# A nanobody against a Bacteroidota restriction enzyme R domain protein

The nanobody covers a patch built around one helix of its target, the type I restriction enzyme R protein N-terminal domain-containing protein from Bacteroidota. The helix offers both polar and hydrophobic side chains and meets all three CDRs. Nearby, one target strand pairs with the backbone of CDR3, while a lysine-rich stretch lies against CDR2 and the framework.

Target sequence: MVLQPEEWVRQHCVQFLIHEKNYPTSLINVEKELKVNGLKKRYDIVVFNPDGSIHLIVECKAPQISIDQSTFDQIARYNLALNATYLMVTNGMNHYYCQMDFVGERYQFLKDIPDYTP

Starting nanobody: EVQLVESGGGVVQPGGSLRLSCAASGFILSREEMYWYRQAAGIERELIASIDTDGEALYVDSVKGRFTISRDNSENTMYLQMNSLRAEDTGLYYCAKPGPPIYYGGIIRLKTKPVWGQGTLVTVSS

Folding the sequences together gives this model.
């Protein structure tokens, strides 16, 4: 089976979360559709907390795609309605992370995300 | 100066079609996430469709399958093709883009003033 480049990145990212960051496999959902501001939007990876709230949203790009600021602004803007604590964008070669501040409607970049804790 | 100008509204019978245009100036439309909103009398503007920088279009349930968002990069213009129009589709239609985020000390503030067009009126009546 030949994997599409974005699918390879998604699979790599799932393995990273499980093995490097101790994410529980049962809480990781791939290609998850969520309703946001009335729009149905499909996310590459969504990780839940046990209470059903969202811990992390990941957007995966093909490895040759450079990640720019507009991608982060876009995912963070939609996240104002979803309330995920962390956001991640990856092309498999580079991982970028941010943490949301919902009170200030802001985000800031992190050098790394913490290991999974609910 | 960043501007959005909608056009293509008019009066149409139920079941009819219209194509709205959103002409952009002062920025490259294909490098922005773009939105269509509509506003019926006495109601707040509602988001109905979006197109992202990769060209992925999303729709609310009430218009999905009937409306199609697209863009023509050579004309720096976004379109909304509206088919199978219904009376409840009547309203002012606006295109919009997000305001630029503000960067300060490694923090990015997302909620800034959006850019709106003036709106174009669509009336669906028999």
């Amino acid at each position: 089976m030949v994997l599409q480049p974005e699918e390879w990145v998604r699979q790599h990212c799932v393995q990273f979360l499980i093995h490097e960051k101790n994410y529980p496999t049962s809480l990781i959902n791939v290609e998850k559709e969520l309703k946001v501001n009335g729009l149905k939007k499909r996310y590459d990876i969504v990780v839940f907390n046990p209470d059903g709230s969202i811990h992390l949203i990941v957007e995966c790009k093909a490895p040759q795609i450079s990640i720019d600021q507009s991608t982060f602004d876009q995912i963070a803007r939609y996240n104002l309605a979803l309330n995920a604590t962390y956001l991640m964008v990856t092309n498999g070669m580079n991982h970028y992370y941010c943490q949301m501040d919902f009170v200030g409607e802001r985000y800031q970049f992190l050098k790394d995300i913490p290991d999974y804790t609910p | 100066e960043v501007q959005l100008v909608e056009s293509g509204g008019g009066v149409v019978q139920p079941g009819g079609s219209l194509r709205l245009s959103c002409a952009a100036s002062g920025f490259i439309l294909s490098r922005e996430e773009m939105y269509w909103y509509r506003q019926a009398a006495g109601i707040e503007r509602e988001l109905i469709a979006s197109i992202d920088t990769d060209g992925e279009a999303l729709y609310v349930d009430s218009v999905k399958g009937r409306f199609t968002i697209s863009r023509d990069n050579s004309e720096n213009t976004m379109y909304l093709q509206m088919n199978s129009l219904r009376a409840e589709d009547t309203g002012l239609y606006y295109c919009a883009k997000p305001g630029p985020p503000i960067y300060y000390g490694g923090i990015i503030r997302l909620k800034t003033k959006p850019v709106w067009g003036q709106g174009t009126l669509v009336t669906v009546s028999s």

All structures and outcomes here come from computational prediction, and none is measured. Residues are numbered sequentially along each chain, not by an antibody scheme. Each mutant carries one substitution and is compared with the current lead, initially the starting nanobody.

## CDR3 along the target strand

L110N, in CDR3, is predicted to weaken binding severely. The binder's Leu110 rests against target Ala76 and Tyr107, spanning helix and strand, and its backbone hydrogen-bonds to that of target Glu105. With asparagine, the nanobody cannot be placed reliably, so the new contacts are unknown. A small polar amide is probably a poor substitute for leucine in this hydrophobic spot.

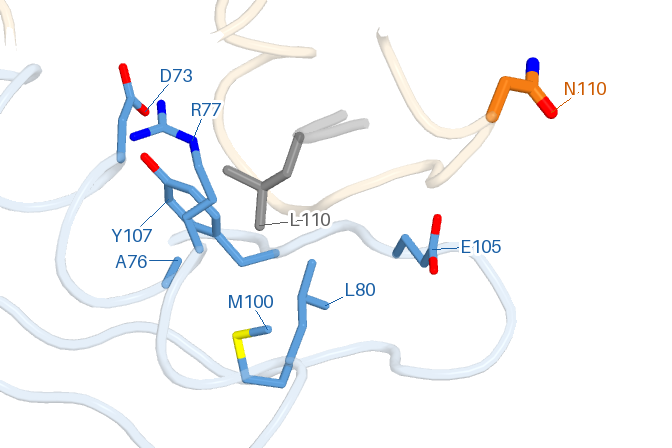
L110N laid onto the lead's pose, with the old side chain in gray, the new one in orange and target residues, including Ala76, Glu105 and Tyr107, in blue. Each close-up shows one of several predicted models, with close polar atoms joined by dashes; the description keeps to bonds found in a majority of the models.

At the next CDR3 position, K111H leaves predicted binding about the same. Histidine lies against target Glu105 as lysine does, but without the salt bridge, which suggests that this charge pair is dispensable. Elsewhere, binder Thr53 gains a hydrogen bond to target Gln74, and binder Asp61 loses its salt bridge to target Lys35. The lead keeps lysine.

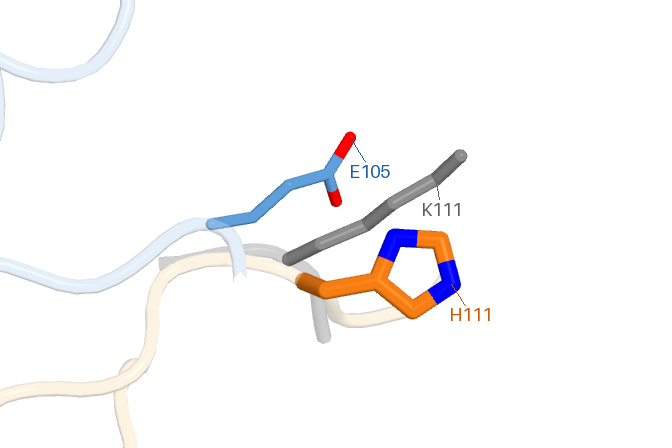
K111H beside target Glu105.

The CDR3 mutant G106Q is predicted to bind about as tightly as the current lead. Glycine only grazes target Tyr107, Gln108 and Phe109, whereas glutamine forms a backbone hydrogen bond with Phe109. The bond from binder Thr53 to target Gln74 also appears. Extra hydrogen bonds need not help, since polar groups give up water to form them, and the substitution is not kept.

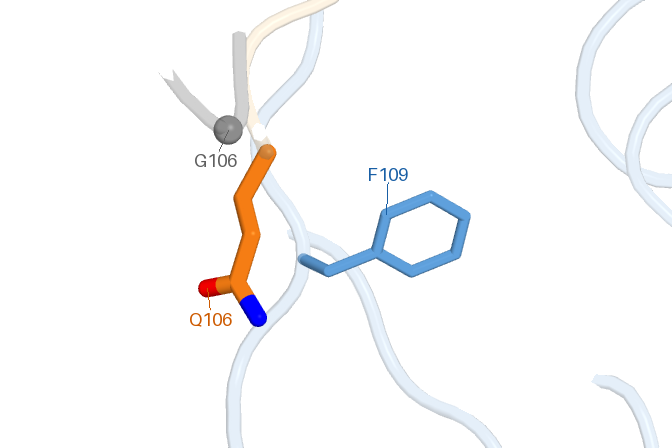
G106Q next to target Phe109.

With I108D, also in CDR3, the nanobody is predicted to bind more weakly. Binder Ile108 pairs its backbone with target Tyr107 and lays its side chain against that residue and target Phe109. Aspartate holds no consistent contact, probably because a carboxylate is costly to bury against aromatic rings. The neighbors shift too: binder Arg109 gains a salt bridge to target Asp73, but binder Leu110 loses its backbone bond to target Glu105.

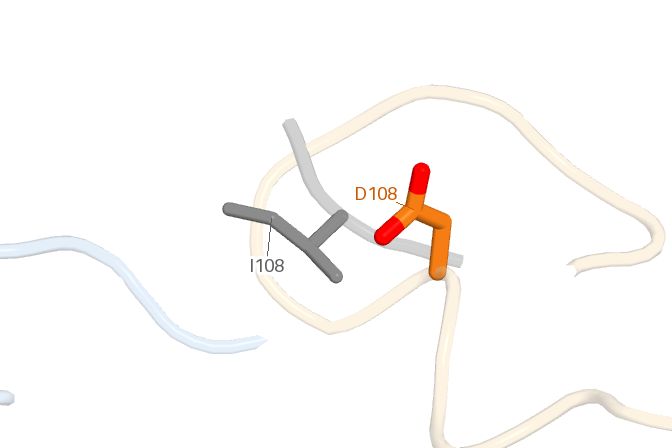
I108D with the old binder laid onto the new pose, and no target residue close enough to draw.

## The CDR2 edge and the strand contacts

L58I, in CDR2, is predicted to weaken binding. Leucine and isoleucine both sit against target Leu39 and Lys41, whose long aliphatic stem can accommodate a hydrophobic neighbor. The substitution moves the side chain's branch closer to the backbone, but the contacts are unchanged and do not explain the loss.

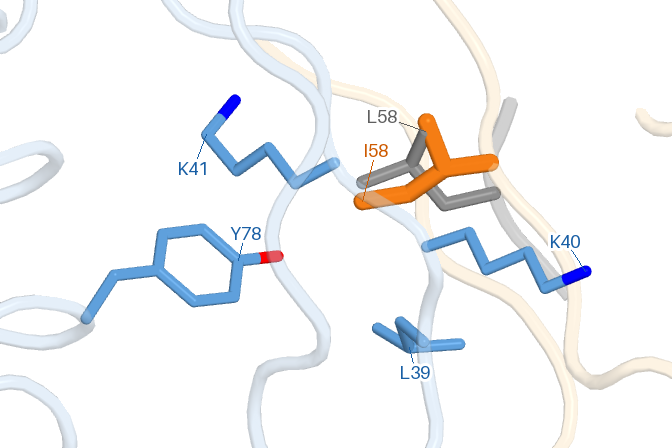
L58I among target Leu39, Lys40, Lys41 and Tyr78.

Back in CDR3, the I108L mutant is predicted to bind more weakly. Leucine preserves the backbone bond and packing with target Tyr107, but touches target Asp73 in place of Phe109. The salt bridge from binder Glu33 to target Arg77 also disappears. Hydrophobicity alone seems insufficient here, and the shape of the side chain may matter.

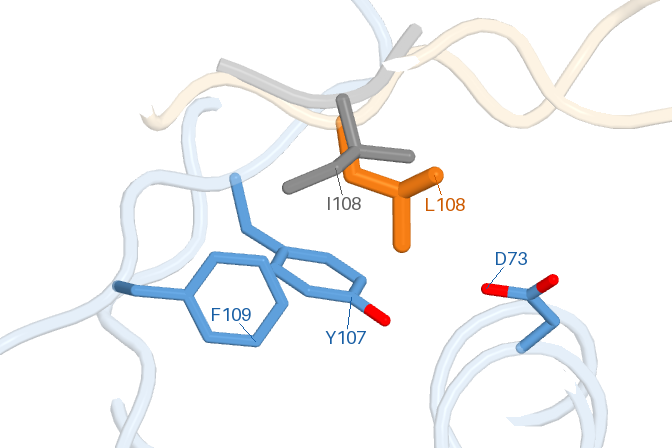
I108L with target Asp73, Tyr107 and Phe109.

Predicted binding hardly changes with the neighboring I107R. Binder Ile107 leans on target Arg106, and arginine keeps that contact despite bringing like charges together. Binder Thr53 also gains a backbone hydrogen bond to target Gln74. The position may be exposed enough for water to screen the repulsion. The current lead stays as it is.

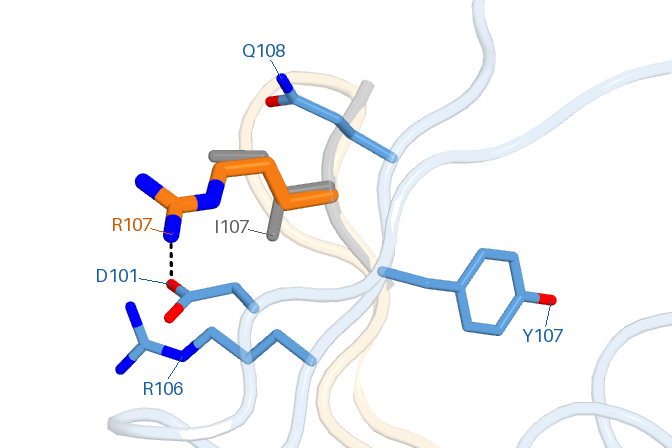
I107R near target Asp101, Arg106, Tyr107 and Gln108.

R109S, in the same stretch of CDR3, is predicted to strengthen binding, and this mutant becomes the current lead. Arginine only brushes target Glu105 and Arg106, and serine has similarly slight contact with them and with target Gly104. Binder Thr53 gains its hydrogen bond to target Gln74, but that also happens in mutants with no predicted benefit. The contacts therefore leave the gain unexplained, although shedding a flexible, positive side chain near target Arg106 may help.

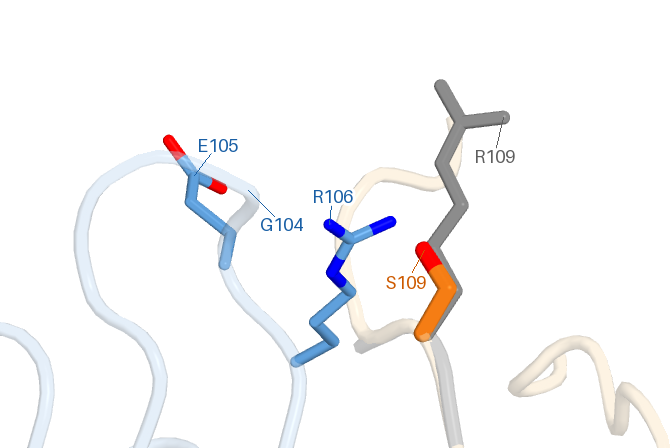
R109S alongside target Gly104, Glu105 and Arg106.

## The face of the helix

In CDR2, T53S makes no appreciable difference to predicted binding. Threonine bonds to target Gln74 through both backbone and side-chain hydrogen bonds, and serine, which keeps the hydroxyl, does the same. The methyl group appears to matter little in this lead, which retains threonine.

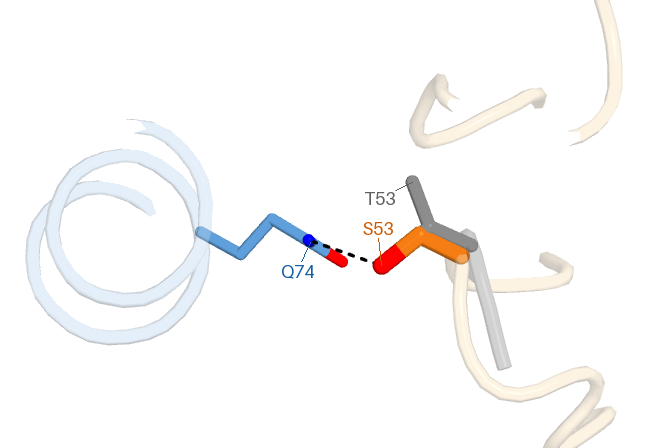
T53S facing target Gln74.

The CDR3 substitution I108W is predicted to weaken binding. Tryptophan keeps isoleucine's contacts with target Tyr107 and Phe109 and reaches Gln69 on the helix, which binder Tyr103 no longer touches. Binder Glu33 trades its salt bridge with target Arg77 for contacts with Tyr78, and binder Glu56 loses its bridge to target Lys41. Although binder Leu110 gains a backbone bond to target Arg77, the bulky ring seems to disturb the surrounding fit.

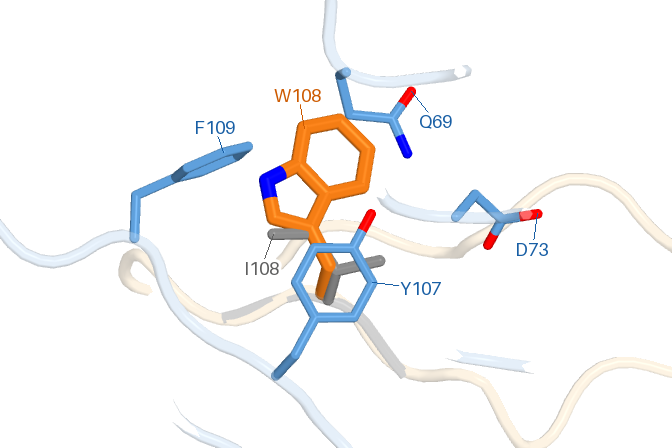
I108W among target Gln69, Asp73, Tyr107 and Phe109.

P101Q, earlier in CDR3, gives a mutant predicted to bind far more weakly. Proline sits against target Asp73, and glutamine keeps that contact while adding a hydrogen bond. However, binder Tyr103 loses its own bond to Asp73, and the bridge from binder Glu56 to target Lys41 breaks. New contacts, including those of binder Glu33 with target Tyr78, do not compensate. Proline's rigid ring plausibly holds the loop in a shape that suits the helix.

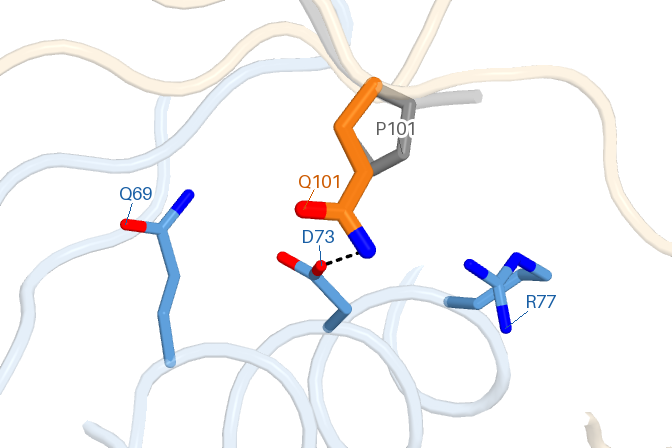
P101Q with target Gln69, Asp73 and Arg77.

The CDR1 mutant E33L is predicted to bind more tightly and takes over as the current lead, retaining R109S. Glutamate touches target Gln74 and forms a salt bridge with Arg77, whereas leucine lies against target Arg77 and Tyr78. Binder Leu58 now reaches Tyr78 as well, and the backbones of binder Gly99 and Leu110 hydrogen-bond to Arg77. A likely reading is that leucine covers the nonpolar parts of these helix residues, while the arginine's charged tip finds other partners.

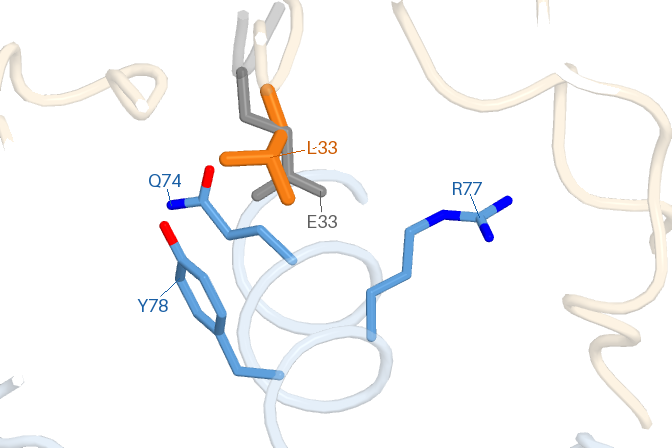
E33L against target Gln74, Arg77 and Tyr78.

## The strands flanking the helix

Made in this lead, L58I leaves predicted binding essentially unchanged and is not kept. Isoleucine maintains the CDR2 contacts with target Leu39, Lys41 and Tyr78 and adds Lys40. The same substitution is unfavorable in the starting nanobody, so its effect appears to depend on the surrounding sequence, perhaps through the altered packing around target Tyr78.

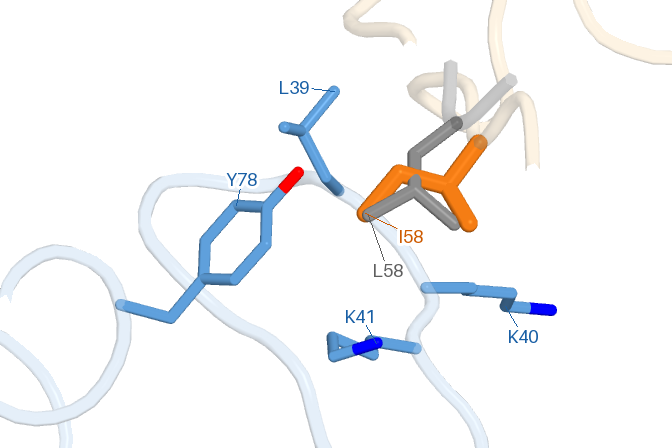
L58I with target Leu39, Lys40, Lys41 and Tyr78 around it.

I108V, in CDR3, is predicted neither to strengthen nor to weaken binding. Valine keeps the backbone bond and packing with target Tyr107 but no longer reaches Phe109, which instead pairs with the backbone of binder Gly106. Unlike aspartate, leucine and tryptophan, valine shares isoleucine's branch at the beta carbon, a shape that favors extended strands. That may explain the tolerance, although valine is tested in a different lead. Isoleucine stays.

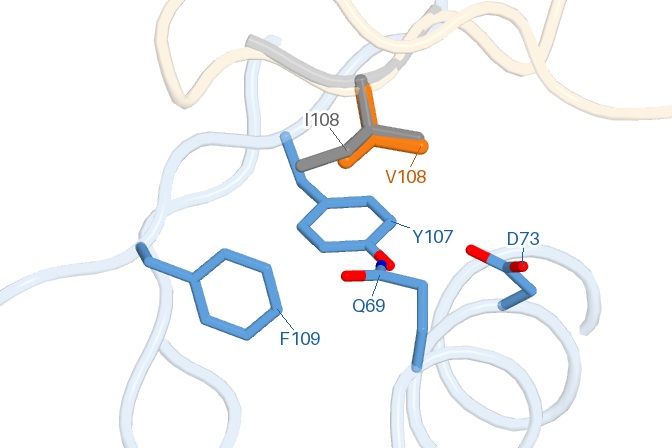
I108V near target Gln69, Asp73, Tyr107 and Phe109.

The K111N mutant is predicted to bind much like the current lead, which keeps its lysine. In this background, binder Lys111 touches target Glu105 without a salt bridge, and asparagine does likewise. Together with the histidine result, this suggests that the CDR3 position needs no positive charge.

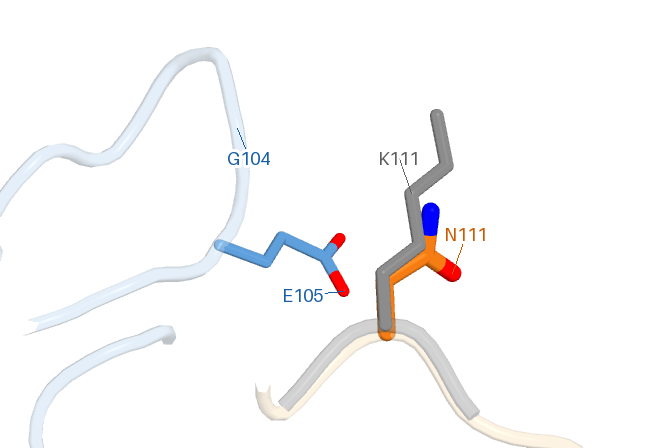
K111N beside target Gly104 and Glu105.

Shortening a CDR3 side chain with I107V has little effect on predicted binding and is not carried forward. Valine rests on target Arg106 just as isoleucine does. Since arginine is also tolerated, this contact seems to demand little in size or charge.

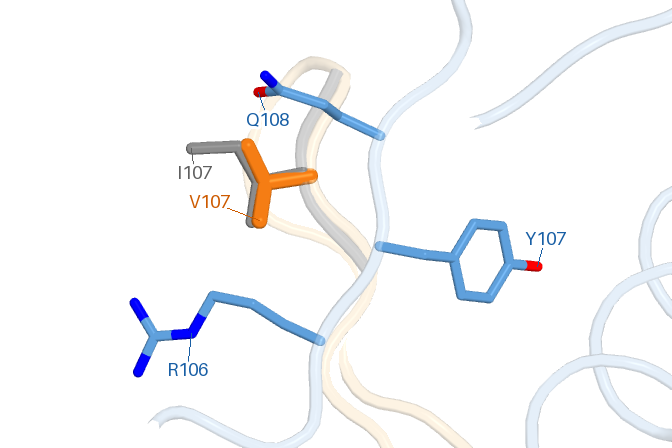
I107V along target Arg106, Tyr107 and Gln108.

## CDR2 against the helix

With D52L in CDR2, predicted binding stays about level, and the lead is unchanged. Aspartate makes only glancing contact with target Gln74, while leucine settles against target Lys41 and Tyr78. Binder Lys111 gains a backbone bond to target Glu105, but binder Ser50 loses its hydrogen bond to target Tyr78. The gains and the lost polar contact may roughly cancel.

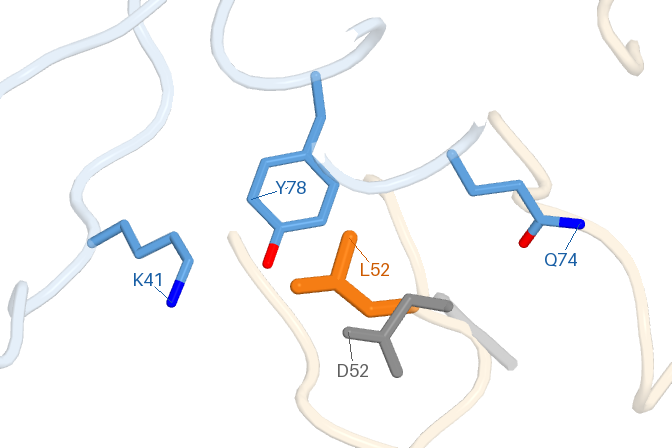
D52L among target Lys41, Gln74 and Tyr78.

T53S, now made alongside E33L and R109S, is predicted to strengthen binding and is kept. Serine preserves the backbone and side-chain hydrogen bonds to target Gln74 and drops only threonine's packing against it. The substitution is neutral in the lead without E33L, so the benefit appears to depend on binder Leu33. A smaller side chain may sit more comfortably once the packing on the helix changes, though the contacts do not establish this.

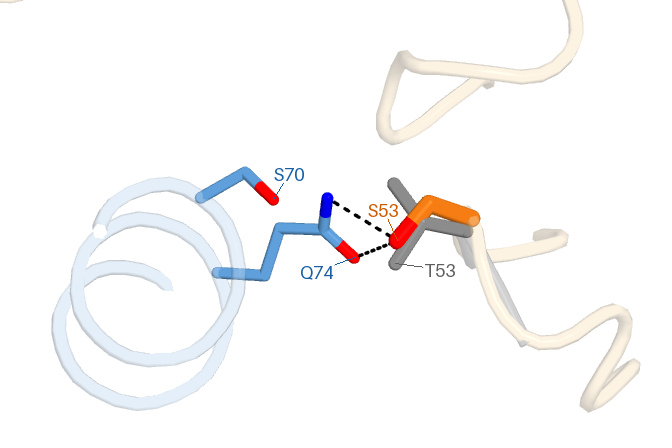
T53S next to target Ser70 and Gln74.

## The whole interface

The best design combines E33L, T53S and R109S and is predicted to bind far more tightly than the starting nanobody.

Final nanobody: EVQLVESGGGVVQPGGSLRLSCAASGFILSRELMYWYRQAAGIERELIASIDSDGEALYVDSVKGRFTISRDNSENTMYLQMNSLRAEDTGLYYCAKPGPPIYYGGIISLKTKPVWGQGTLVTVSS

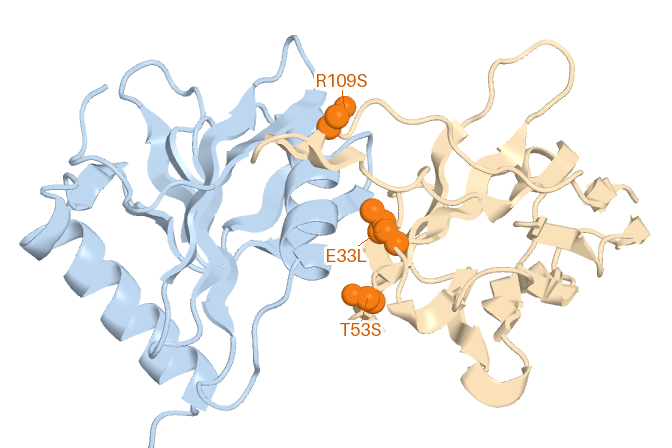
The final complex, with the target in pale blue, the binder in pale orange and the side chains from E33L, T53S and R109S as orange spheres.

In CDR3, the predictions favor leucine at binder position 110, where it contacts target Ala76, Arg77, Leu80 and Tyr107, and proline at 101, against target Asp73. Polar replacements at these positions bring the largest predicted losses. Binder position 108 does best with a compact, beta-branched hydrophobic residue, isoleucine or valine, paired with target Tyr107. Serine is preferred to arginine at binder position 109, while 107 and 111 tolerate the alternatives tried.

On the helix, the predictions favor leucine over glutamate at binder position 33, covering target Arg77 and Tyr78, and with it a serine at 53 to hydrogen-bond to target Gln74. Leucine is the safer choice at binder position 58. Binder Asp54, Glu56 and Asp61 complement the target's lysines in the modelled complex, though no mutant tests them. The changes to avoid are those that make binder position 110 polar, remove the proline at 101, or put aspartate, leucine or tryptophan at 108, even when the new side chain adds a contact of its own.